# Mutational analysis of a nanobody against 5-carboxymethyl-2-hydroxymuconate delta-isomerase

The starting design is a 120-residue nanobody with no reliably predicted position on its target, bacterial 5-carboxymethyl-2-hydroxymuconate delta-isomerase. All structures and effects on binding are computed rather than measured, reflecting a structure prediction model's assessment of the interface.

Target sequence: MPHVMVEYTDNLSSHTDIQSLLHKLGQVLVGLGDTYPVGGIRVRAHKVTEYRIADGKADDAFVHTTLKIGKGRSEEAKQATCEKLFDVMKEHFASIYEEKYLALSLELVEFQHKTYKHNNIHSRFR

Starting nanobody: QVQLQESGGGLVQAGGSLRLSCAASGSIISRYAMGWYRQAPGKEREFVAGINGRRKTKYADSVKGRFTISRDNDTVYLQMNSLKPEDTAVYYCAARSLTTTDWNEAILYWGQGTQVTVSS

The two are predicted to dock like this:
């Protein structure tokens, strides 16, 4: 089950369409349906209202995305996924990056232990 | 909601200088690209100068070399030197969205304006 979790600083809220970002991130994984079952895709955002960046002296911003997936995919598949997701982030925030100090980052995390699932969304895609 | 308040306008002789200030209530100016616009009687409001969150500046050709925009966290300034009668206008502070780099688009908030009058 692929989880895409976006944390972003609240000083971005009036300058960007977060729902549009989540849609585009989700479409990357849909387009890789052979690697990531569509019925397992979950994309979400968390607005960060309490934060301090760098030395705290400027109105800096960050967006950090975590892709969390099960083990067993090749390093090539994982790298390709992360690069596509990060390209979406760079494109989405391109104007803001020119206008504000902004840190963009993405990480891949794998589930370390067995997951427990009960998910009938998969039946919509058979 | 951002409320913008200009100050520093007045009457000055040609060749003189003025410094305009713009402060915000209830929000921080550093979250927006900030600009100055002006409107002379019978004319449309026009862009004068802008500064973004990375301190990158832009100037209208008519004021380049004479006017300087700057900012700190709470205030944006317009230093106006070598003033001409043609600079007579109401000057407005404005906050622009960061969704664009175009100073003619996406103005979210306007100040009340301050009168600048340059006598010959």
């Amino acid at each position: 089950m692929p989880h895409v979790m976006v944390e972003y600083t609240d000083n971005l809220s009036s300058h960007t369409d977060i729902q549009s970002l989540l849609h585009k991130l989700g479409q990357v994984l849909v387009g890789l349906g052979d690697t990531y079952p569509v019925g397992g895709i979950r994309v979400r955002a968390h607005k960060v209202t309490e934060y301090r960046i760098a030395d705290g002296k400027a109105d800096d911003a960050f967006v950090h995305t975590t892709l969390k997936i099960g083990k067993g995919r090749s390093e090539e598949a994982k790298q390709a996924t992360c690069e596509k997701l990060f390209d979406v982030m760079k494109e989405h925030f391109a104007s803001i990056y020119e206008e504000k100090y902004l840190a963009l980052s993405l990480e891949l995390v794998e589930f370390q232990h067995k997951t427990y699932k009960h998910n009938n969304i998969h039946s919509r895609f058979r | 909601q951002v409320q913008l308040q200009e100050s520093g306008g007045g009457l000055v002789q040609a060749g003189g200088s003025l410094r305009l200030s713009c402060a915000a209530s209830g929000s921080i100016i550093s979250r927006y690209a900030m600009g100055w616009y002006r409107q002379a009687p019978g004319k449309e409001r026009e862009f004068v100068a802008g500064i973004n969150g990375r301190r990158k500046t832009k100037y209208a050709d008519s004021v380049k070399g004479r006017f300087t925009i700057s900012r700190d966290n709470d205030t944006v300034y317009l230093q106006m030197n070598s003033l001409k009668p043609e600079d007579t206008a109401v000057y407005y502070c404005a906050a622009r969205s960061l969704t664009t780099t175009d100073w003619n688009e996406a103005i979210l908030y306007w100040g009340q304006g301050t009168q600048v009058t340059v006598s010959s």

Residues are numbered sequentially along each chain, not by an antibody convention. Mutations are always in the nanobody, whose binding loops are CDR1, CDR2 and CDR3. Each variant is compared with the template, the best design so far.

## 1. G53L

The CDR2 mutation G53L is predicted to stabilize the complex, and the variant becomes the template. The nanobody now takes a defined position, with Leu53 forming a backbone-to-backbone hydrogen bond with target Glu99 and resting against target Lys100. Leucine may both restrain the loop and offer a nonpolar surface to the lysine's hydrocarbon stem.

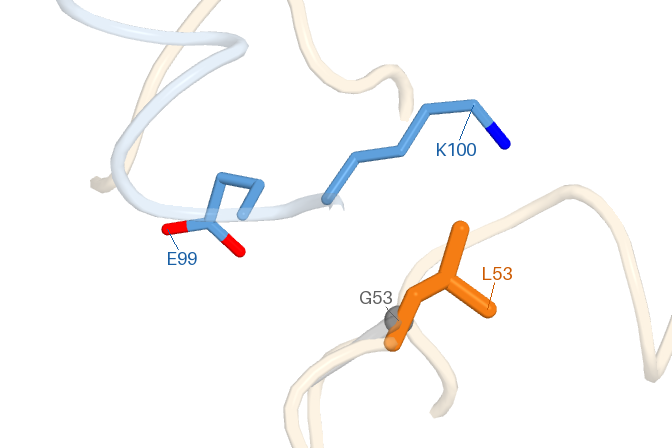
G53L, with the old residue in gray, the new side chain in orange and target Glu99 and Lys100 in blue. The close-ups each come from a single predicted structure, whose polar contacts are dashed; the description keeps to bonds found in a majority of the models.

## 2. S97N and L98Y

Together, S97N and L98Y in CDR3 are predicted to destabilize the complex strongly. In the template, Ser97 grazes target His15, while Leu98 nestles against target His15, Glu99 and Lys100. The variant cannot be placed reliably, perhaps because tyrosine is too bulky for the leucine's site.

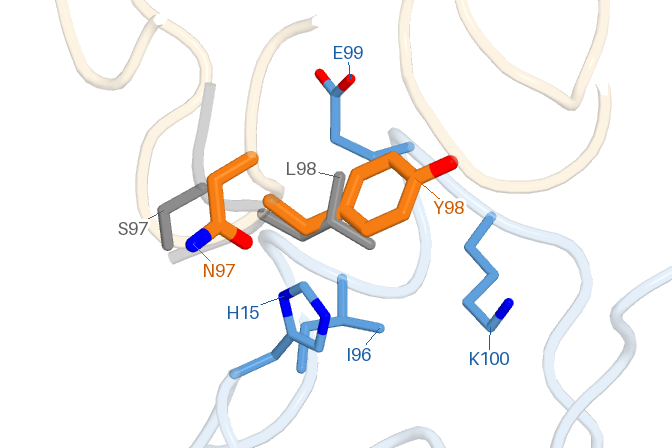
S97N and L98Y beside target His15, Ile96, Glu99 and Lys100.

## 3. S30K and L53F

Marked destabilization is predicted for S30K with L53F. Ser30 in CDR1 lightly contacts target Asp59, so a lysine might pair with that acid, yet no dependable arrangement emerges. A rigid phenyl ring may fail to reproduce the fit of Leu53 against target Lys100, although either mutation could be responsible.

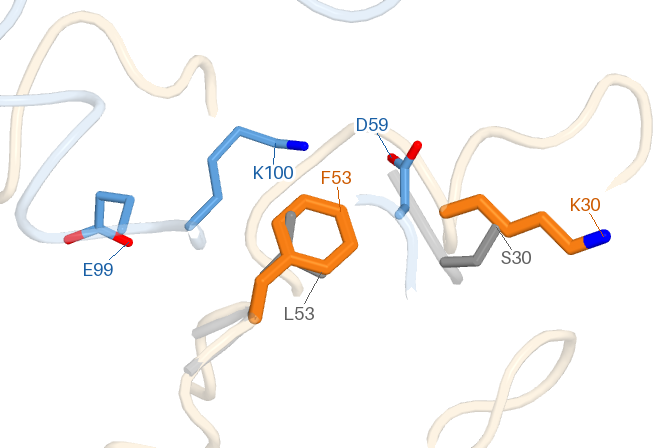
S30K and L53F with target Asp59, Glu99 and Lys100.

## 4. S30G and R96I

Combining S30G and R96I is predicted to destabilize the complex severely. Glycine removes only a marginal contact with target Asp59, whereas isoleucine cannot replace the salt bridge from CDR3 Arg96 to target Glu99. The missing charge pair is the likelier reason that the nanobody loses its defined position.

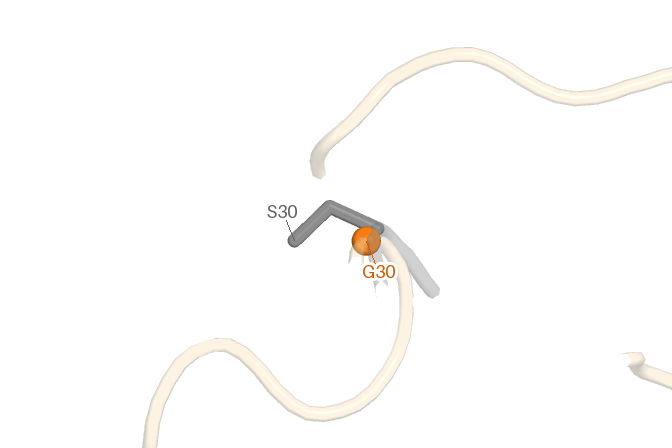
S30G, with no target residue near enough to be drawn.

## 5. N52Y and T99N

The N52Y and T99N variant is predicted to form a far less stable complex. In the template, CDR2 Asn52 hydrogen-bonds to target Glu99 and the backbone of target Glu98, while CDR3 Thr99 lies against target His15. The variant's placement is uncertain; tyrosine probably cannot reproduce the short amide's bonding geometry.

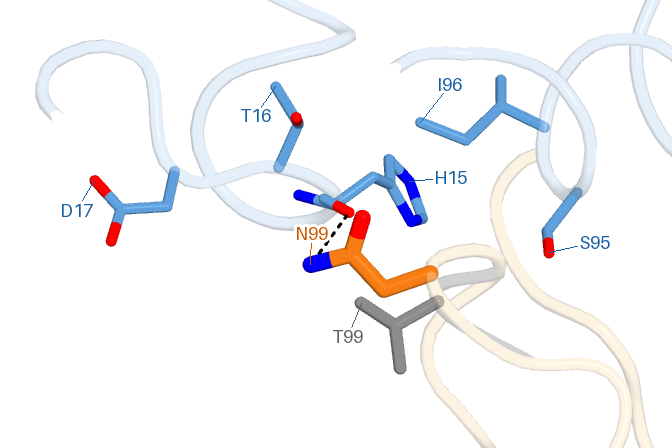
T99N among target His15, Thr16, Asp17, Ser95 and Ile96.

## 6. L53S and T99L

Pairing L53S with T99L is predicted to destabilize the complex greatly. The mutations alter the packing of Leu53 against target Lys100 and of Thr99 against target His15, leaving no clear binding mode. Serine retains the backbone groups that bond to target Glu99, so the leucine side chain may matter in its own right.

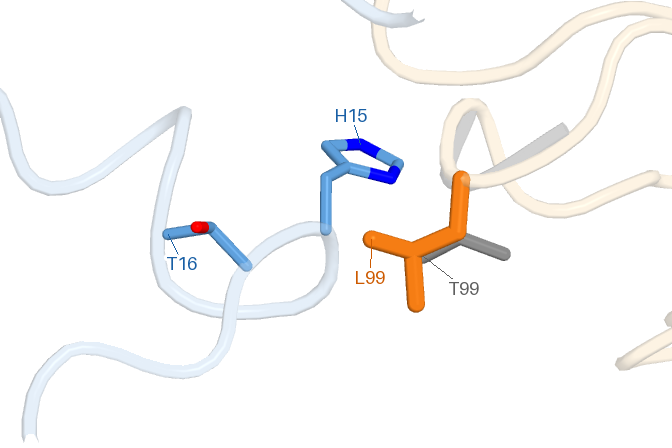
T99L near target His15 and Thr16.

## 7. R54F and S97D

R54F with S97D is predicted to destabilize the complex. Arg54 in CDR2 hydrogen-bonds to the backbone of target Tyr97 and lies along target Glu99, Lys100 and Tyr101; Ser97 only brushes target His15. Both mutations make the nanobody more negative near a glutamate-bearing surface, which may explain why its position becomes unresolved.

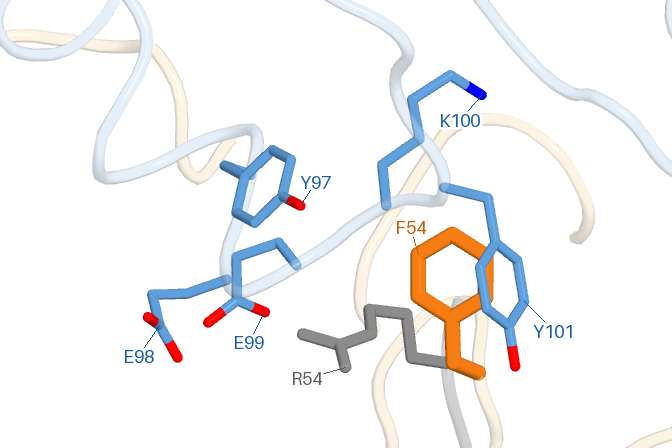
R54F superimposed on the template's pose, with target Tyr97 through Tyr101.

## 8. S97L and T100Y

The CDR3 mutations S97L and T100Y leave predicted stability essentially unchanged, and the template is retained. Leu97 skims target Ser14 as well as His15, while Tyr100, like the threonine it replaces, scarcely reaches target Ser95 and Glu99. Nanobody Leu98 gains a backbone hydrogen bond to target His15, without evident net benefit.

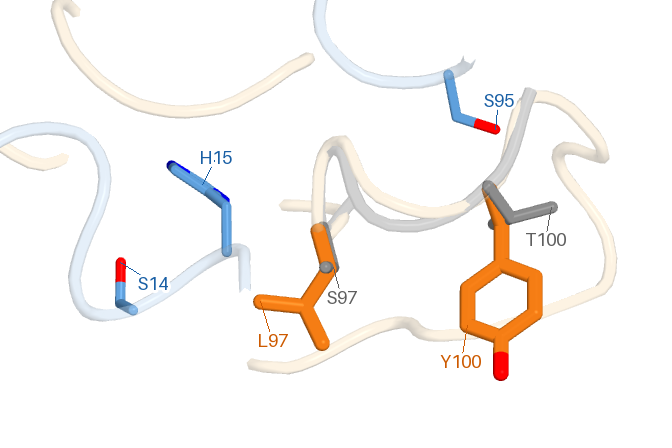
S97L and T100Y alongside target Ser14, His15 and Ser95.

## 9. R31T and L53D

Introducing R31T and L53D is predicted to destabilize the complex sharply. CDR1 Arg31 bonds to target His15 through its backbone, which threonine could in principle also do. Aspartate, however, replaces the nonpolar Leu53 with a negative charge beside target Glu99, a plausible reason that the variant finds no settled position.

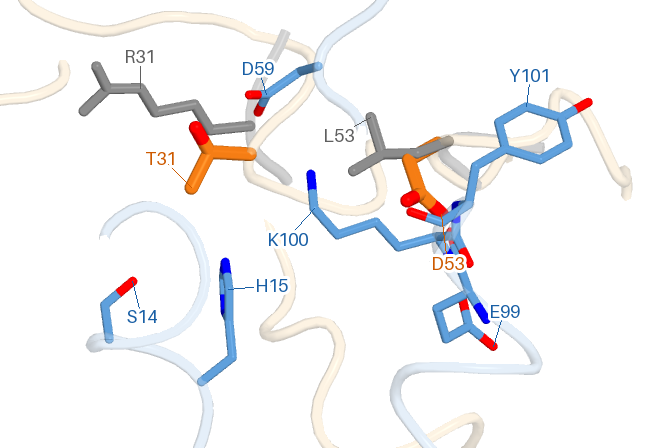
R31T and L53D overlaid on the template's pose, with target residues including His15, Glu99 and Lys100.

## 10. S97N and T99Y

S97N and T99Y are jointly predicted to stabilize the complex, and both enter the template. Where serine made only glancing contact, Asn97 packs against target His15 and hydrogen-bonds to it and to the backbone of target Ser14. Tyr99 exchanges threonine's packing on target His15 for a backbone hydrogen bond to target Ser95. Elsewhere in the nanobody, Leu98 gains a backbone bond to target His15, and Arg54 loses its bond to target Tyr97. The tolerance of Asn97 here points to L98Y as the liability in variant 2.

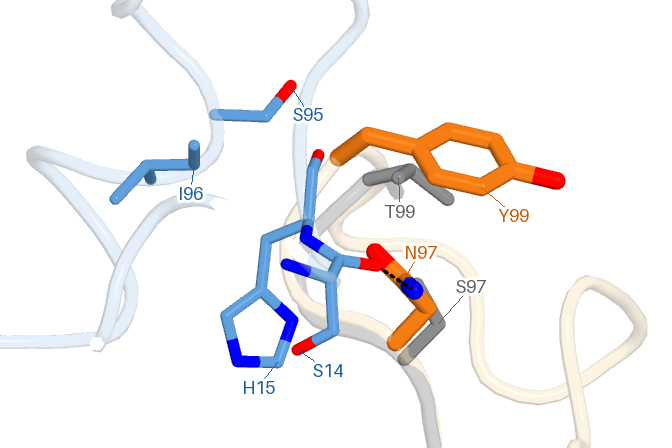
S97N and T99Y with target Ser14, His15, Ser95 and Ile96.

## 11. R96Q and L98F

A large destabilization is predicted when R96Q accompanies L98F. Neutral glutamine cannot maintain the salt bridge to target Glu99, and phenylalanine may crowd the site where Leu98 makes backbone bonds to target His15 and Ile96. Either could account for the loss of a defined binding mode.

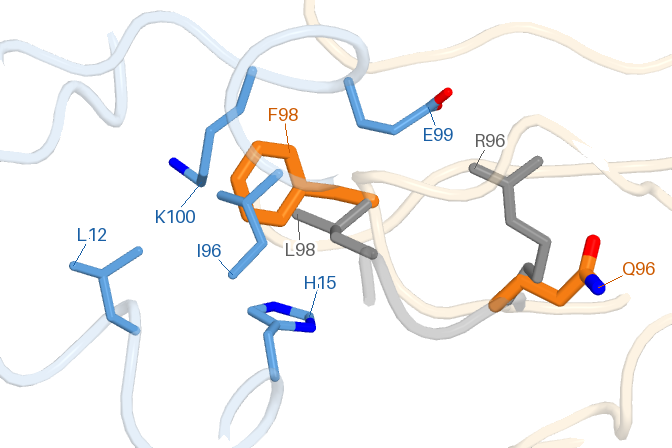
R96Q and L98F laid onto the template's pose, near target Leu12, His15, Ile96, Glu99 and Lys100.

## 12. Y99A and L108D

The CDR3 pair Y99A and L108D is predicted to stabilize the complex and is carried forward. Ala99 keeps the backbone bond to target Ser95, suggesting that the aromatic ring is dispensable. Asp108 just reaches target Ser14, whereas leucine had no persistent contact. Nanobody Arg31 now packs against target Asn11, while Asn97 loses its bond to target His15. Neither mutation can be credited alone.

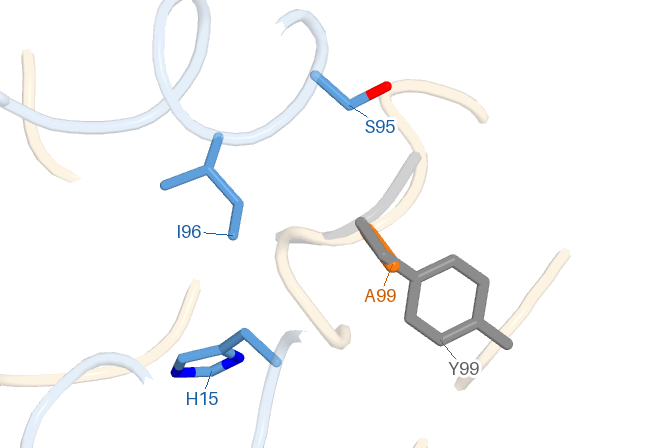
Y99A next to target His15, Ser95 and Ile96.

## 13. Y32D and D108P

Y32D with D108P is predicted to destabilize the complex substantially. CDR1 Tyr32 hydrogen-bonds to target Ser14 and leans on target His15, contacts for which aspartate is probably too short. Proline replaces a residue only loosely touching target Ser14, but could distort CDR3. The variant has no reliable placement.

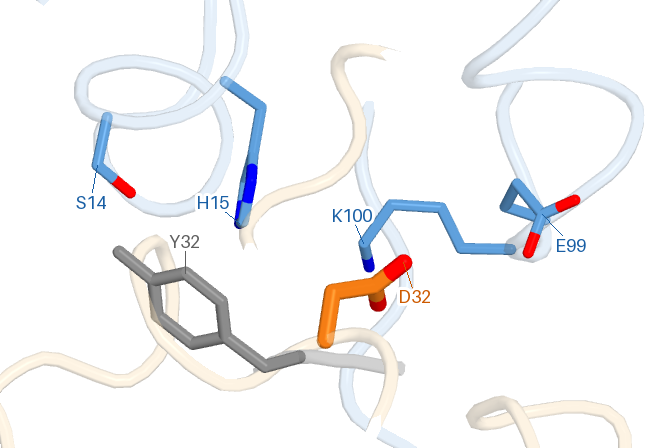
Y32D superimposed on the template's pose, with target Ser14, His15, Glu99 and Lys100.

## 14. R96K and E105K

Stabilization of the complex is predicted for R96K with E105K, and both CDR3 mutations join the template. Lys96 preserves arginine's salt bridge to target Glu99, and nanobody residue 105 makes no lasting target contact before or after. The contacts do not explain the gain, although a more positive nanobody may suit this acidic patch.

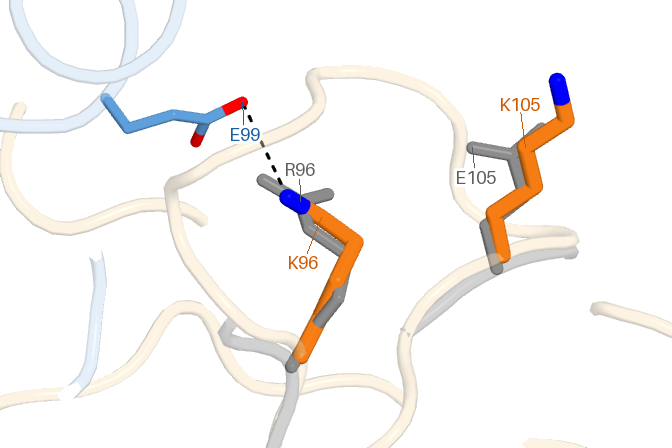
R96K and E105K shown with target Glu99.

## 15. L98W and A99H

L98W and A99H together are predicted to destabilize the complex strongly. Both put larger rings where the CDR3 backbone bonds to the target, Leu98 with target His15 and Ile96, and Ala99 with target Ser95. Crowding may explain the unresolved position, consistent with the other variants bearing an aromatic residue at position 98.

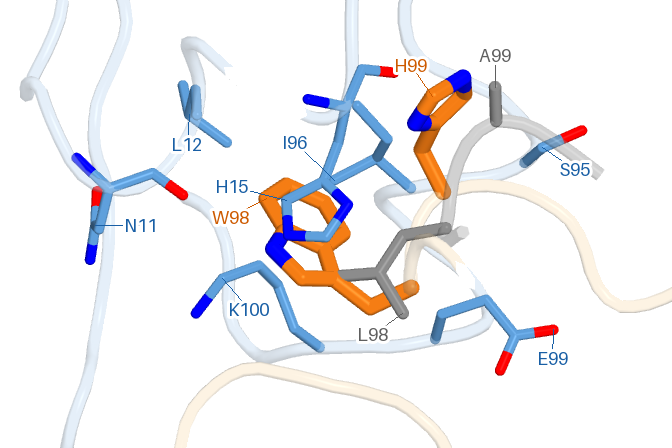
L98W and A99H overlaid on the template's pose, with target residues including His15, Ser95, Ile96 and Glu99.

## 16. N52H and K96T

For N52H with K96T, the prediction is severe destabilization. Histidine may not match the hydrogen bonds of Asn52 to target Glu98 and Glu99, and threonine cannot form the salt bridge of Lys96. With both partners of target Glu99 altered, the nanobody no longer docks in a defined way.

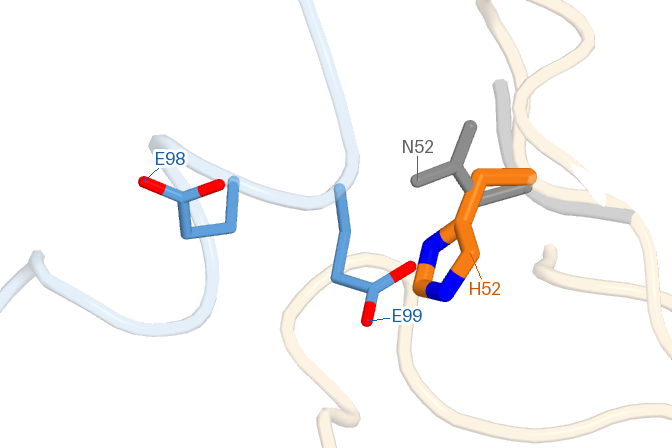
N52H laid onto the template's pose, beside target Glu98 and Glu99.

## The resulting design and the target's preferences

The best design is variant 14, carrying G53L, R96K, S97N, T99A, E105K and L108D. Its complex is predicted to be far more stable than that of the starting design, although confidence in the modelled interface is moderate.

Final nanobody: QVQLQESGGGLVQAGGSLRLSCAASGSIISRYAMGWYRQAPGKEREFVAGINLRRKTKYADSVKGRFTISRDNDTVYLQMNSLKPEDTAVYYCAAKNLATTDWNKAIDYWGQGTQVTVSS

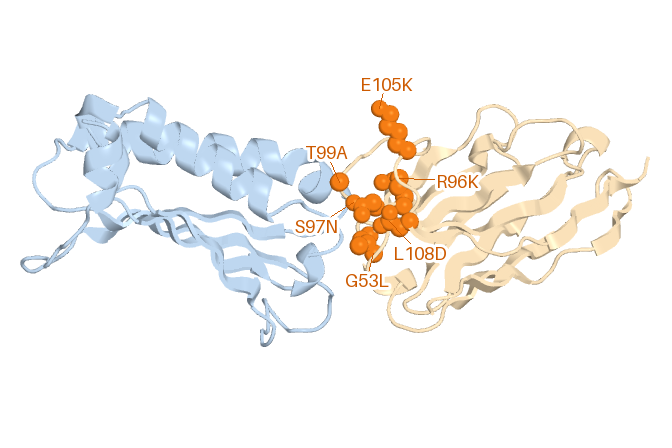
The final complex, with the target in pale blue, the nanobody in pale orange and side chains that differ from the start as orange spheres.

The predictions favor a binder that spans the target's Ser14–His15 loop and its Ser95–Tyr101 segment. Around target Glu99 and Lys100, they favor a positive side chain at nanobody position 96, a compact amide at 52, leucine at 53 and a long arginine at 54. Nanobody Leu98 bridges the two regions. On the His15 side, nanobody Arg31 and Tyr32 supply packing and Asn97 a hydrogen bond. Alanine suffices at nanobody position 99, which bonds through its backbone, while the unmutated Thr101 rests against target Ser95, Glu98 and Glu99.

The predictions disfavor a neutral residue at nanobody position 96, aromatic residues at 52, 53 or 98, and small polar or acidic residues at 53. Because these substitutions all occur alongside another mutation, each preference is an inference from recurring patterns.